# Fitting a helical minibinder to GM16203

The site on GM16203, a protein from the melanogaster subgroup of fruit flies, poses a mixed chemical problem. Its helices display alanine, leucine, isoleucine and tryptophan among glutamates, lysine and arginines. A binder has to cover nonpolar surface while leaving nearby charges with either water or a partner.

Target sequence: MGKSWLYSLKKDDFPAIARALGIKLEGLVEEMRKTLSEFIDQTADEPESVAIIEALEKEYGRRPARRGESHRRRRPWVRSLDFR

The starting binder has 74 residues and two helices: SLSREEAGETIRAAARFHRNVRRRYRRAIRSGGASPAELARYENLIDGLGFAREMFIERYRELEREEREAAAAQ

Modelled complex:
């Protein structure tokens, strides 16, 4: 499980990741990335957390930022917080 | 990149862990010995596993739709 995907994250990605992992991520993007990196290290022996972190890595590590055609800020993950 | 099958595996794992953590949480409440911080961690993890499951269900459905559209285009 790598950590390079953390450097692809934008500010708006962190709320969903924080909630999925049950942690608080606050402050500047650099601070949130560091907190997330430390959480990954601290939970490396917890199967529940590792499974979710690996899935998040695959989800967010796919990064087709090369397109740049659409800069709309509509993300399903942000709006799906109302679902149960 | 996340495949449809990997999303399905994640959904099932999250559901299994969600049940296991809820069981541990109920046990911690019954014992009366868990600190507020320990209970809060359980509560946050329970919410997070539910949220992550919904996230990957939605991703699974997107991947199914993409597969149908690709098949229809051939």

All structures and effects on binding here come from a computer model's view of the interface, not from measurement. Each step makes one or two mutations in the incumbent, the best design so far.

## Step 1: E54K and R59Q

What follows when E54K reverses one charge on the binder's second helix and R59Q removes another?

The pair is predicted to destabilize the complex severely. Binder R59 forms a salt bridge with target E59 and lies against target W77, whereas binder E54 has no lasting partner. The variant cannot be placed reliably, and neither mutation can be blamed alone. The starting design remains the incumbent.

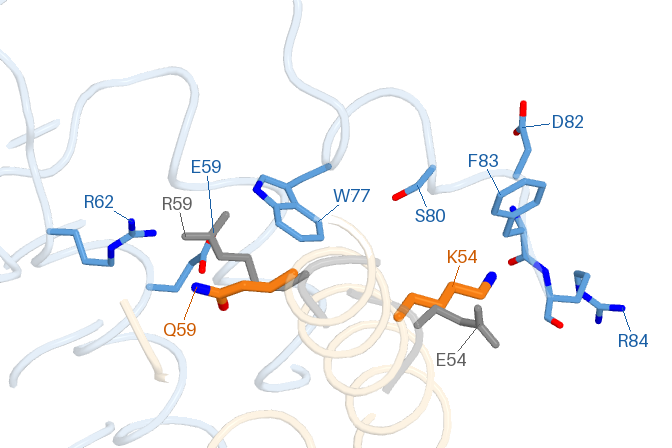
E54K and R59Q are overlaid on the earlier pose near target E59, R62 and W77, with old side chains gray, new ones orange and target residues blue. The close-ups each come from a single predicted structure, whose polar contacts are dashed; a bond that most other predictions lack is treated as absent in the text.

## Step 2: A14G

How does A14G, which removes a methyl group from the first helix, affect binding?

It brings a predicted loss and is dropped. Binder A14 only grazes target I52, yet the glycine variant has no dependable binding orientation. Glycine's flexibility may loosen the helix.

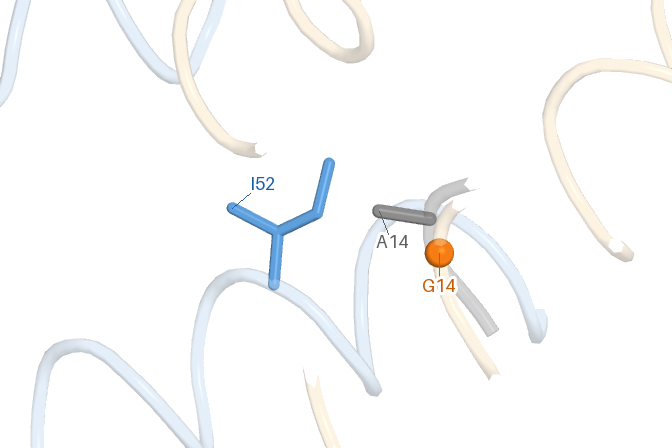
A14G is shown beside target I52.

## Step 3: E6D and E58A

What does shortening two binder glutamates, through E6D and E58A, do?

Predicted affinity is about unchanged, so the incumbent stays. Position 6 gives up its salt bridge to target K58, and binder positions 58 and 55 lose touch with target W77. These contacts appear dispensable here.

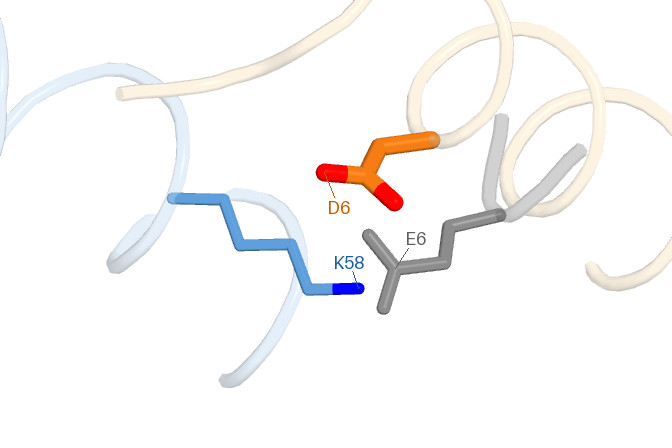
E6D is shown beside target K58.

## Step 4: F17D and F56H

How does the binder fare when F17D and F56H make two phenylalanines polar?

A large predicted loss results, and both mutations are discarded. Binder F17 rests against target P47 and E48, and binder F56 against target A55 and L56, but the variant's placement is uncertain. Aspartate may repel target E48, and histidine may cover nonpolar surface poorly, though the effects cannot be separated.

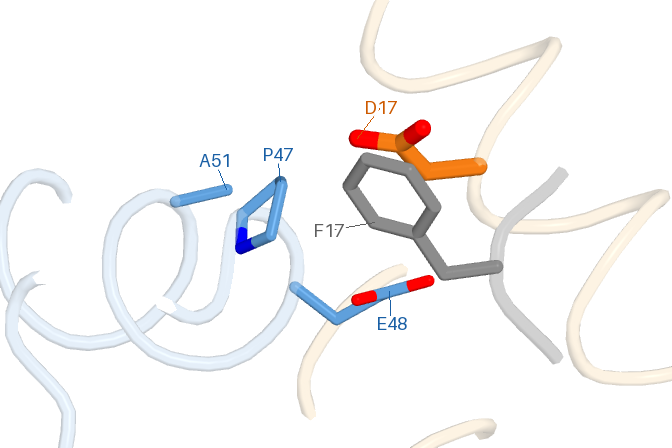
F17D appears with target P47, E48 and A51.

## Step 5: L2D

What comes of L2D, in the binder's opening loop?

It is expected to reduce affinity sharply and is not kept. Leucine lies along target K58, while the aspartate variant finds no convincing fit. Although an acid could pair with lysine's charged tip, this position probably serves to cover its hydrocarbon stem.

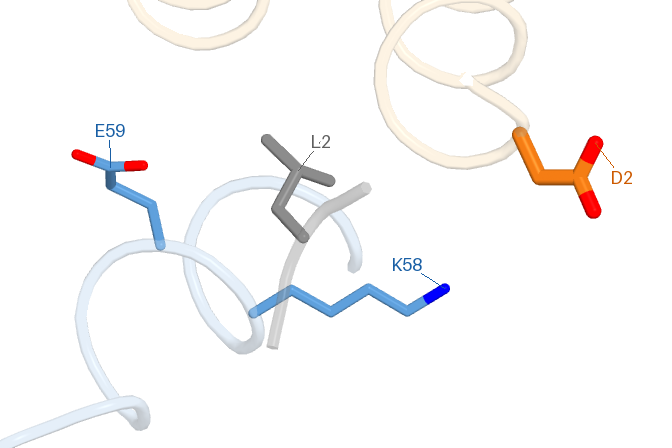
L2D is overlaid on the earlier pose beside target K58 and E59.

## Step 6: F17L and A72L

What is the effect of adding a leucine to each helix with F17L and A72L?

Together they are predicted to strengthen binding, and the variant becomes the incumbent. Binder L17 still meets target E48 but releases P47. Binder T10 and A14 settle against target I52, and binder A13 against E48, while binder N44 leaves target G22. The smaller residue at 17 may let the first helix sit closer. Binder L72 has no persistent contact, but its contribution is not isolated.

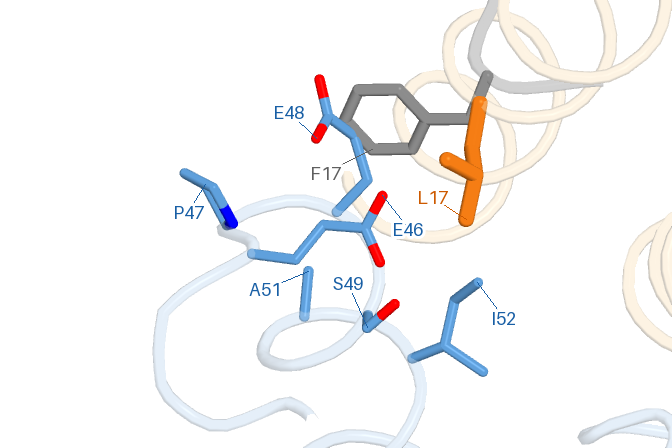
F17L is shown among target P47, E48 and I52.

## Step 7: F51W

How does the target respond to the larger ring of F51W?

The mutation is computed to be unfavorable and is set aside. Binder F51 nestles among target A16, R19, A20 and W77. Tryptophan loses A16, and the salt bridge from binder D47 to target R19 disappears, suggesting that the bigger ring cannot seat as deeply.

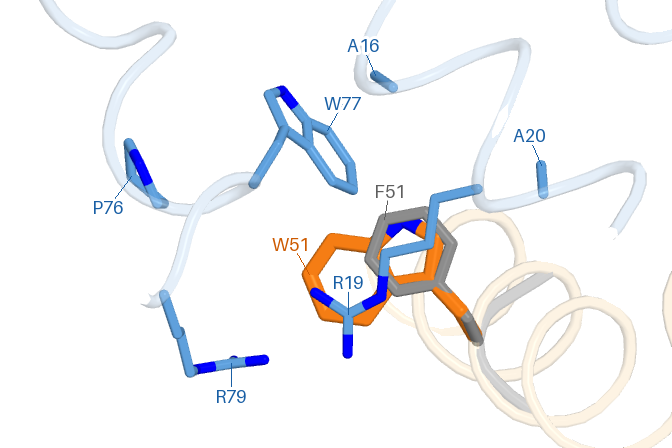
F51W appears with target A16, R19, A20 and W77.

## Step 8: S1Y and L17T

What happens when S1Y enlarges the first residue and L17T puts a small polar one in the first helix?

Binding is predicted to weaken greatly, so neither is kept. Binder Y1 merely brushes target R62, much as serine brushes K58, and binder T17 still touches target E48. However, the binder shifts, and its E6, T10 and A13 lose packing contacts. New salt bridges to target E46 and E48 apparently do not compensate. Either mutation could be responsible.

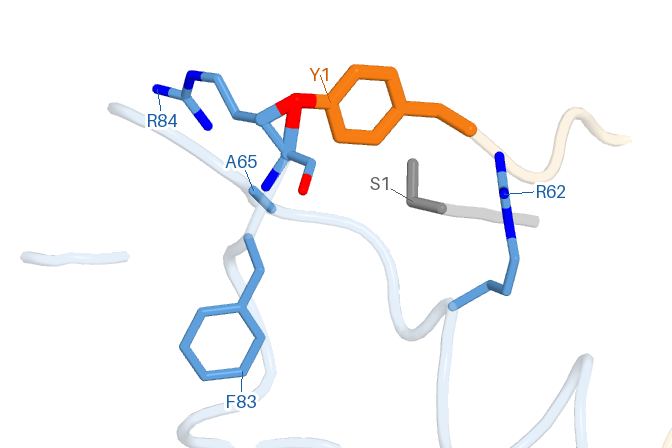
S1Y is shown near target R62, A65, F83 and R84, with the old binder overlaid on the new pose.

## Step 9: L17M

What does L17M, an exchange of one nonpolar side chain for another, do?

It is predicted to destabilize the complex, and leucine stays. Methionine also reaches target E48, but the binder moves: its A13 and R16 part from E48, and its A14 from target I52. A flexible, unbranched chain may brace the helix less well.

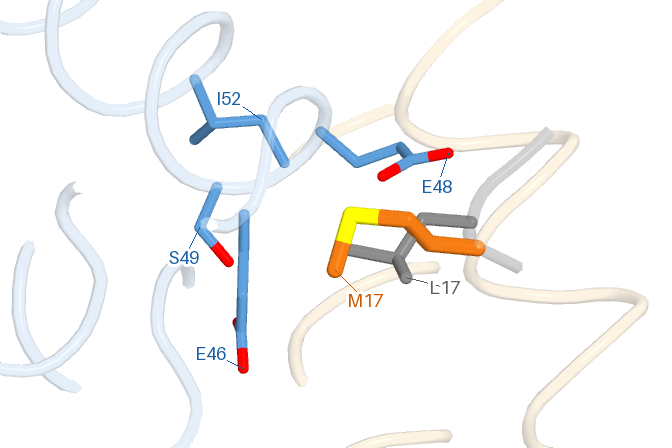
L17M appears with target E46, E48, S49 and I52.

## Step 10: A37E

Does A37E, which adds an acid early in the second helix, make a difference?

It yields a predicted gain and joins the incumbent. Neither alanine nor glutamate holds a target contact here, so the contacts do not explain the result.

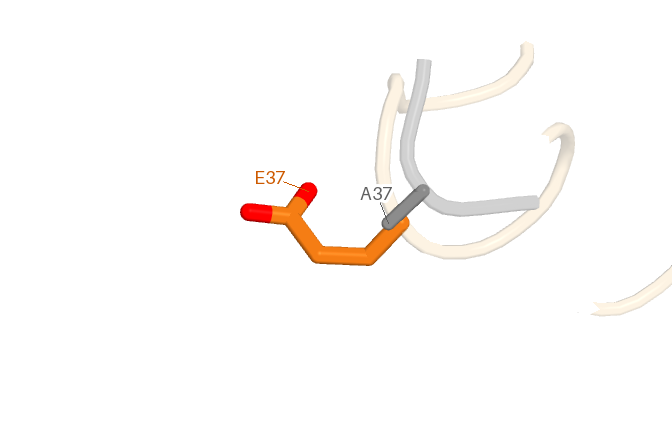
A37E is shown with no target residue close enough to draw.

## Step 11: D47Y

What follows when D47Y trades an acid for an aromatic ring?

The trade is computed to be highly unfavorable and is rejected. Binder D47 forms a salt bridge with target R19, whereas tyrosine leans against that arginine. The binder repositions, and its first helix loses contacts with target E48 and I52. Lost charge or added bulk could be the cause.

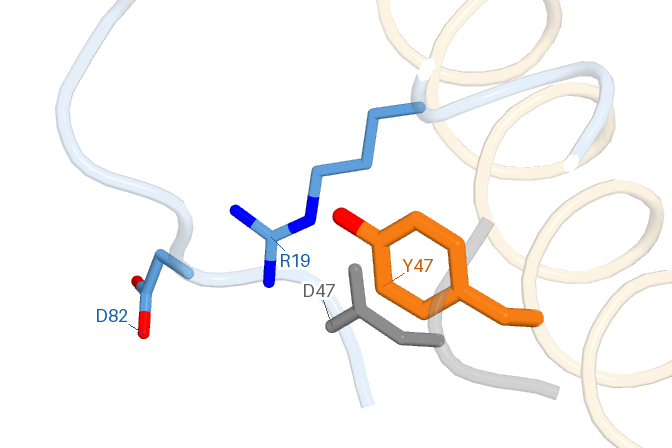
D47Y is shown beside target R19 and D82.

## Step 12: E58D

How does E58D, which keeps the charge but shortens its reach, turn out?

It is computed to be roughly neutral, leaving the incumbent in place. Binder E58 only skims target W77, and aspartate has no regular partner, so there seems little to lose.

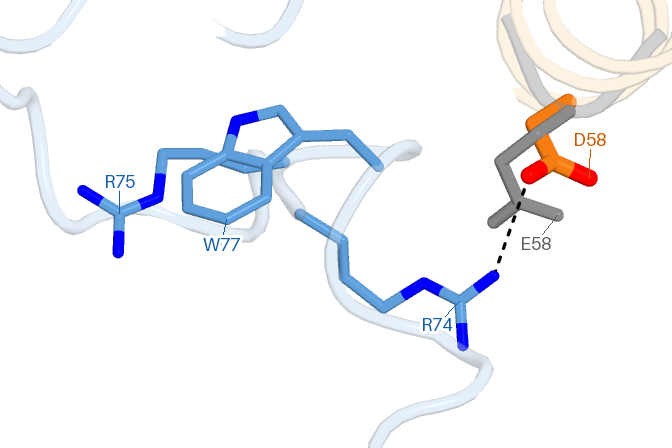
E58D appears near target R74, R75 and W77.

## Step 13: L17Y

What happens when L17Y returns a ring to this position?

Tyrosine is expected to enhance affinity and is carried forward. It retains target E48 and adds S49. Binder A14 leaves target I52, but binder F51, M55 and E58 gain contacts with target L81, L56 and W77, respectively. Since phenylalanine gives way to leucine in step 6, the ring alone is an unlikely explanation. The hydroxyl may suit this polar edge of the site.

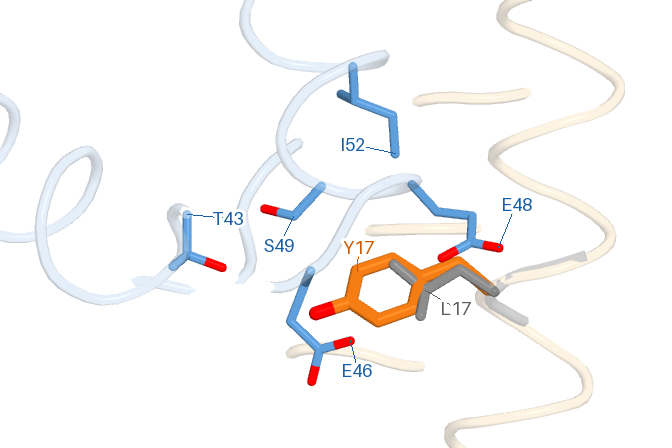
L17Y is shown among target T43, E46, E48, S49 and I52.

## Step 14: D47N

What does D47N do by removing a charge while preserving size?

Predicted binding hardly moves, and the incumbent keeps aspartate. The salt bridges from binder D47 to target R19 and R84 both vanish, with asparagine forming no lasting contact. This suggests that bulk, more than lost charge, accounts for the D47Y result.

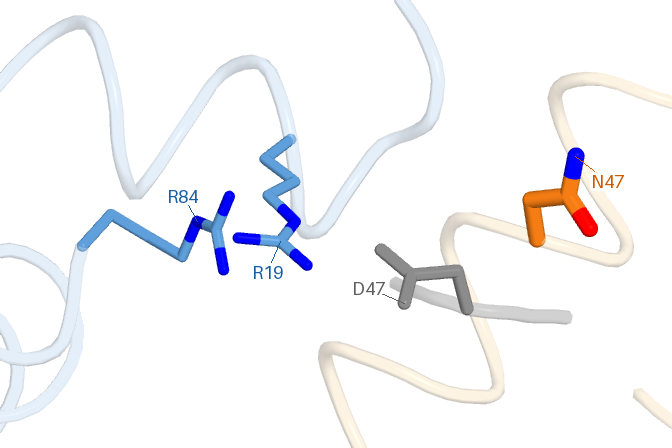
D47N appears with target R19 and R84.

## Step 15: I11V

Does trimming the first helix with I11V alter binding?

No clear change is predicted, and the mutation is not adopted. Neither side chain engages the target consistently. Small rearrangements elsewhere, including a new contact between binder Y17 and target E46, seem to have little net effect.

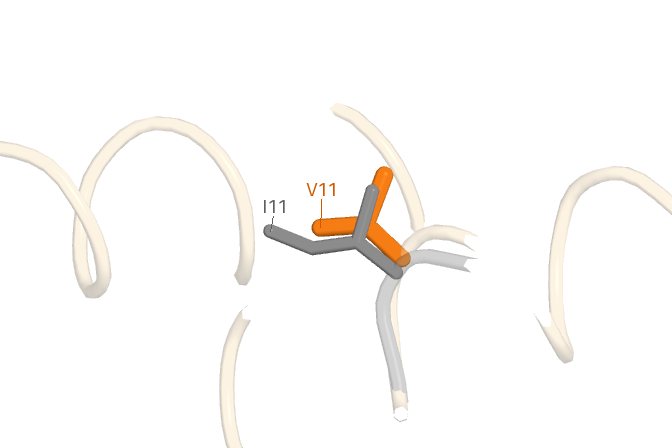
I11V is shown without target residues, as none lies close enough.

## Step 16: L2I and R59M

How do L2I and R59M, a change of branching and a removal of charge, fare together?

They are expected to reduce affinity, so the incumbent stands. Binder I2 preserves contact with target A55 and K58 and adds a backbone hydrogen bond to K58. Binder M59 touches target E59 and W77 but lacks arginine's salt bridge to E59 and its hydrogen bond to the backbone of target R74. Those losses are a plausible cause, although L2I may contribute.

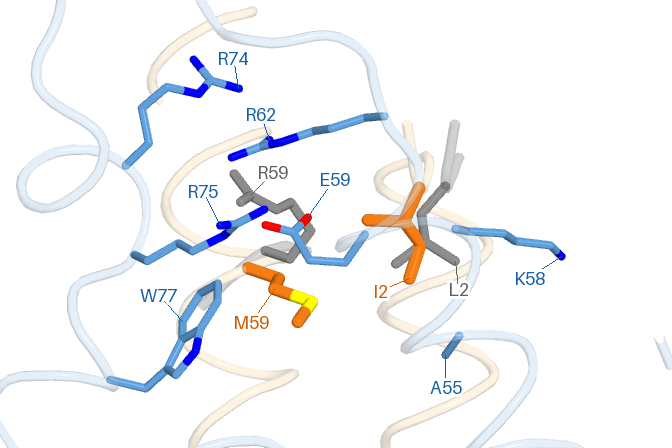
L2I and R59M appear with target A55, K58, E59, R74 and W77.

## Step 17: A13V

What comes of enlarging a first-helix alanine with A13V?

The computed outcome is essentially a tie, and alanine is retained. Valine adds target A51 to the existing contact with E48. Meanwhile binder T10 leaves target I52 and binder R16 loses its salt bridge to target E48, perhaps cancelling any benefit.

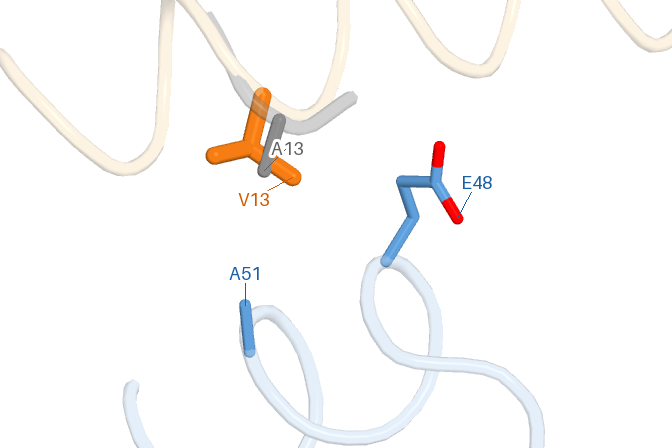
A13V is shown beside target E48 and A51.

## Step 18: G50A

What is the effect of G50A in the middle of the second helix?

Affinity is expected to stay about level, and the incumbent is unchanged. Neither residue keeps hold of the target. Alanine generally favors helices, but any such advantage may be offset by changes elsewhere, including the lost pairing of binder D47 with target R19.

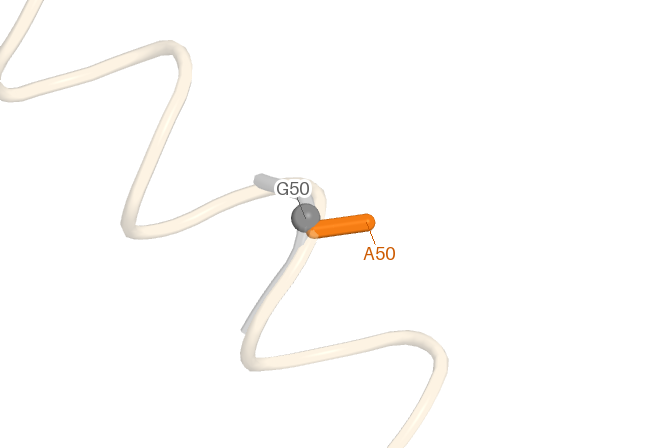
G50A is shown with no target residue in drawing range.

## Step 19: S1Q and F51W

How does F51W behave in the current incumbent when joined by S1Q?

The predicted loss is large, and both are dropped. Binder Q1, like serine, makes only glancing contact. Binder W51 keeps target R19 and A20 but loses A16, W77 and L81. This echoes step 7, although the greater loss could reflect S1Q or the changed incumbent.

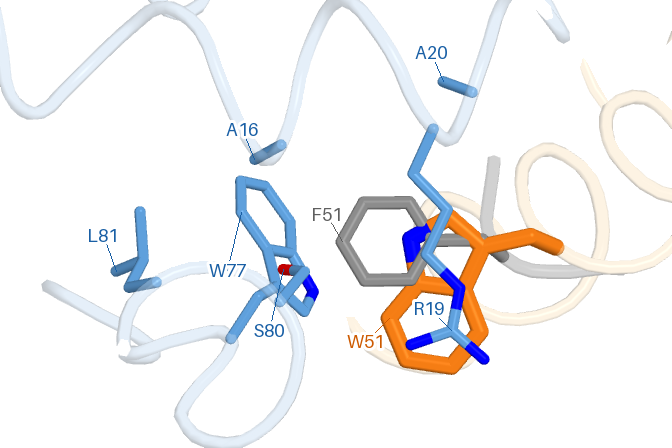
F51W is shown among target A16, R19, A20, W77 and L81.

## The design with F17Y, A37E and A72L

The best design overall is the incumbent from step 13, which is predicted to bind far more strongly than the start. It carries A72L, A37E and, by way of leucine, F17Y.

Final sequence: SLSREEAGETIRAAARYHRNVRRRYRRAIRSGGASPEELARYENLIDGLGFAREMFIERYRELEREEREAALAQ

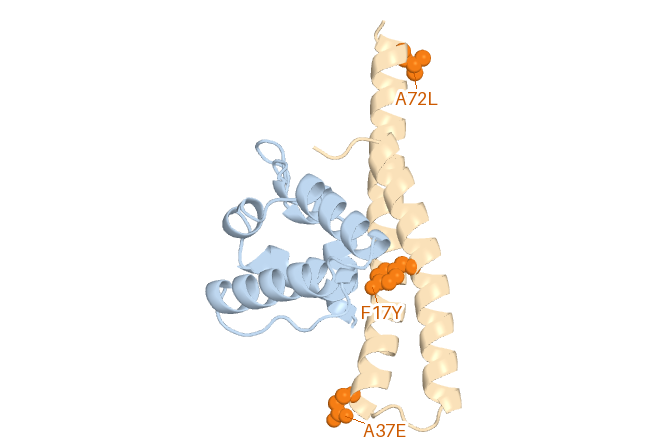
The final complex has the target in pale blue, the binder in pale orange and the side chains of F17Y, A37E and A72L as orange spheres.

## What this target wants from a binder

The predictions favor a nonpolar center on the binder's second helix. Phenylalanine at 51 fits among target A16, R19, A20, W77 and L81, while binder M55 and F56 cover target L56 and, between them, A55 and W77. Along the first helix, binder T10 and A13 lie close to the target, and tyrosine is the preferred residue tried at 17, beside target E48 and S49. Leucine at binder position 2 covers target A55 and K58.

Around this center, the predictions favor keeping binder R59 opposite target E59, although both of its replacements come with a second mutation. The salt bridges from binder positions 6 and 47 appear optional, and 47 accepts a compact polar residue with or without charge. Glutamate at binder position 37 is favored for no reason evident in the contacts.

The modelled losses argue against aspartate at binder position 2, glycine at 14, methionine at 17, tyrosine at 47 and tryptophan at 51. Small polar residues at 17 and histidine at 56 also look risky, but that evidence comes only from paired mutations.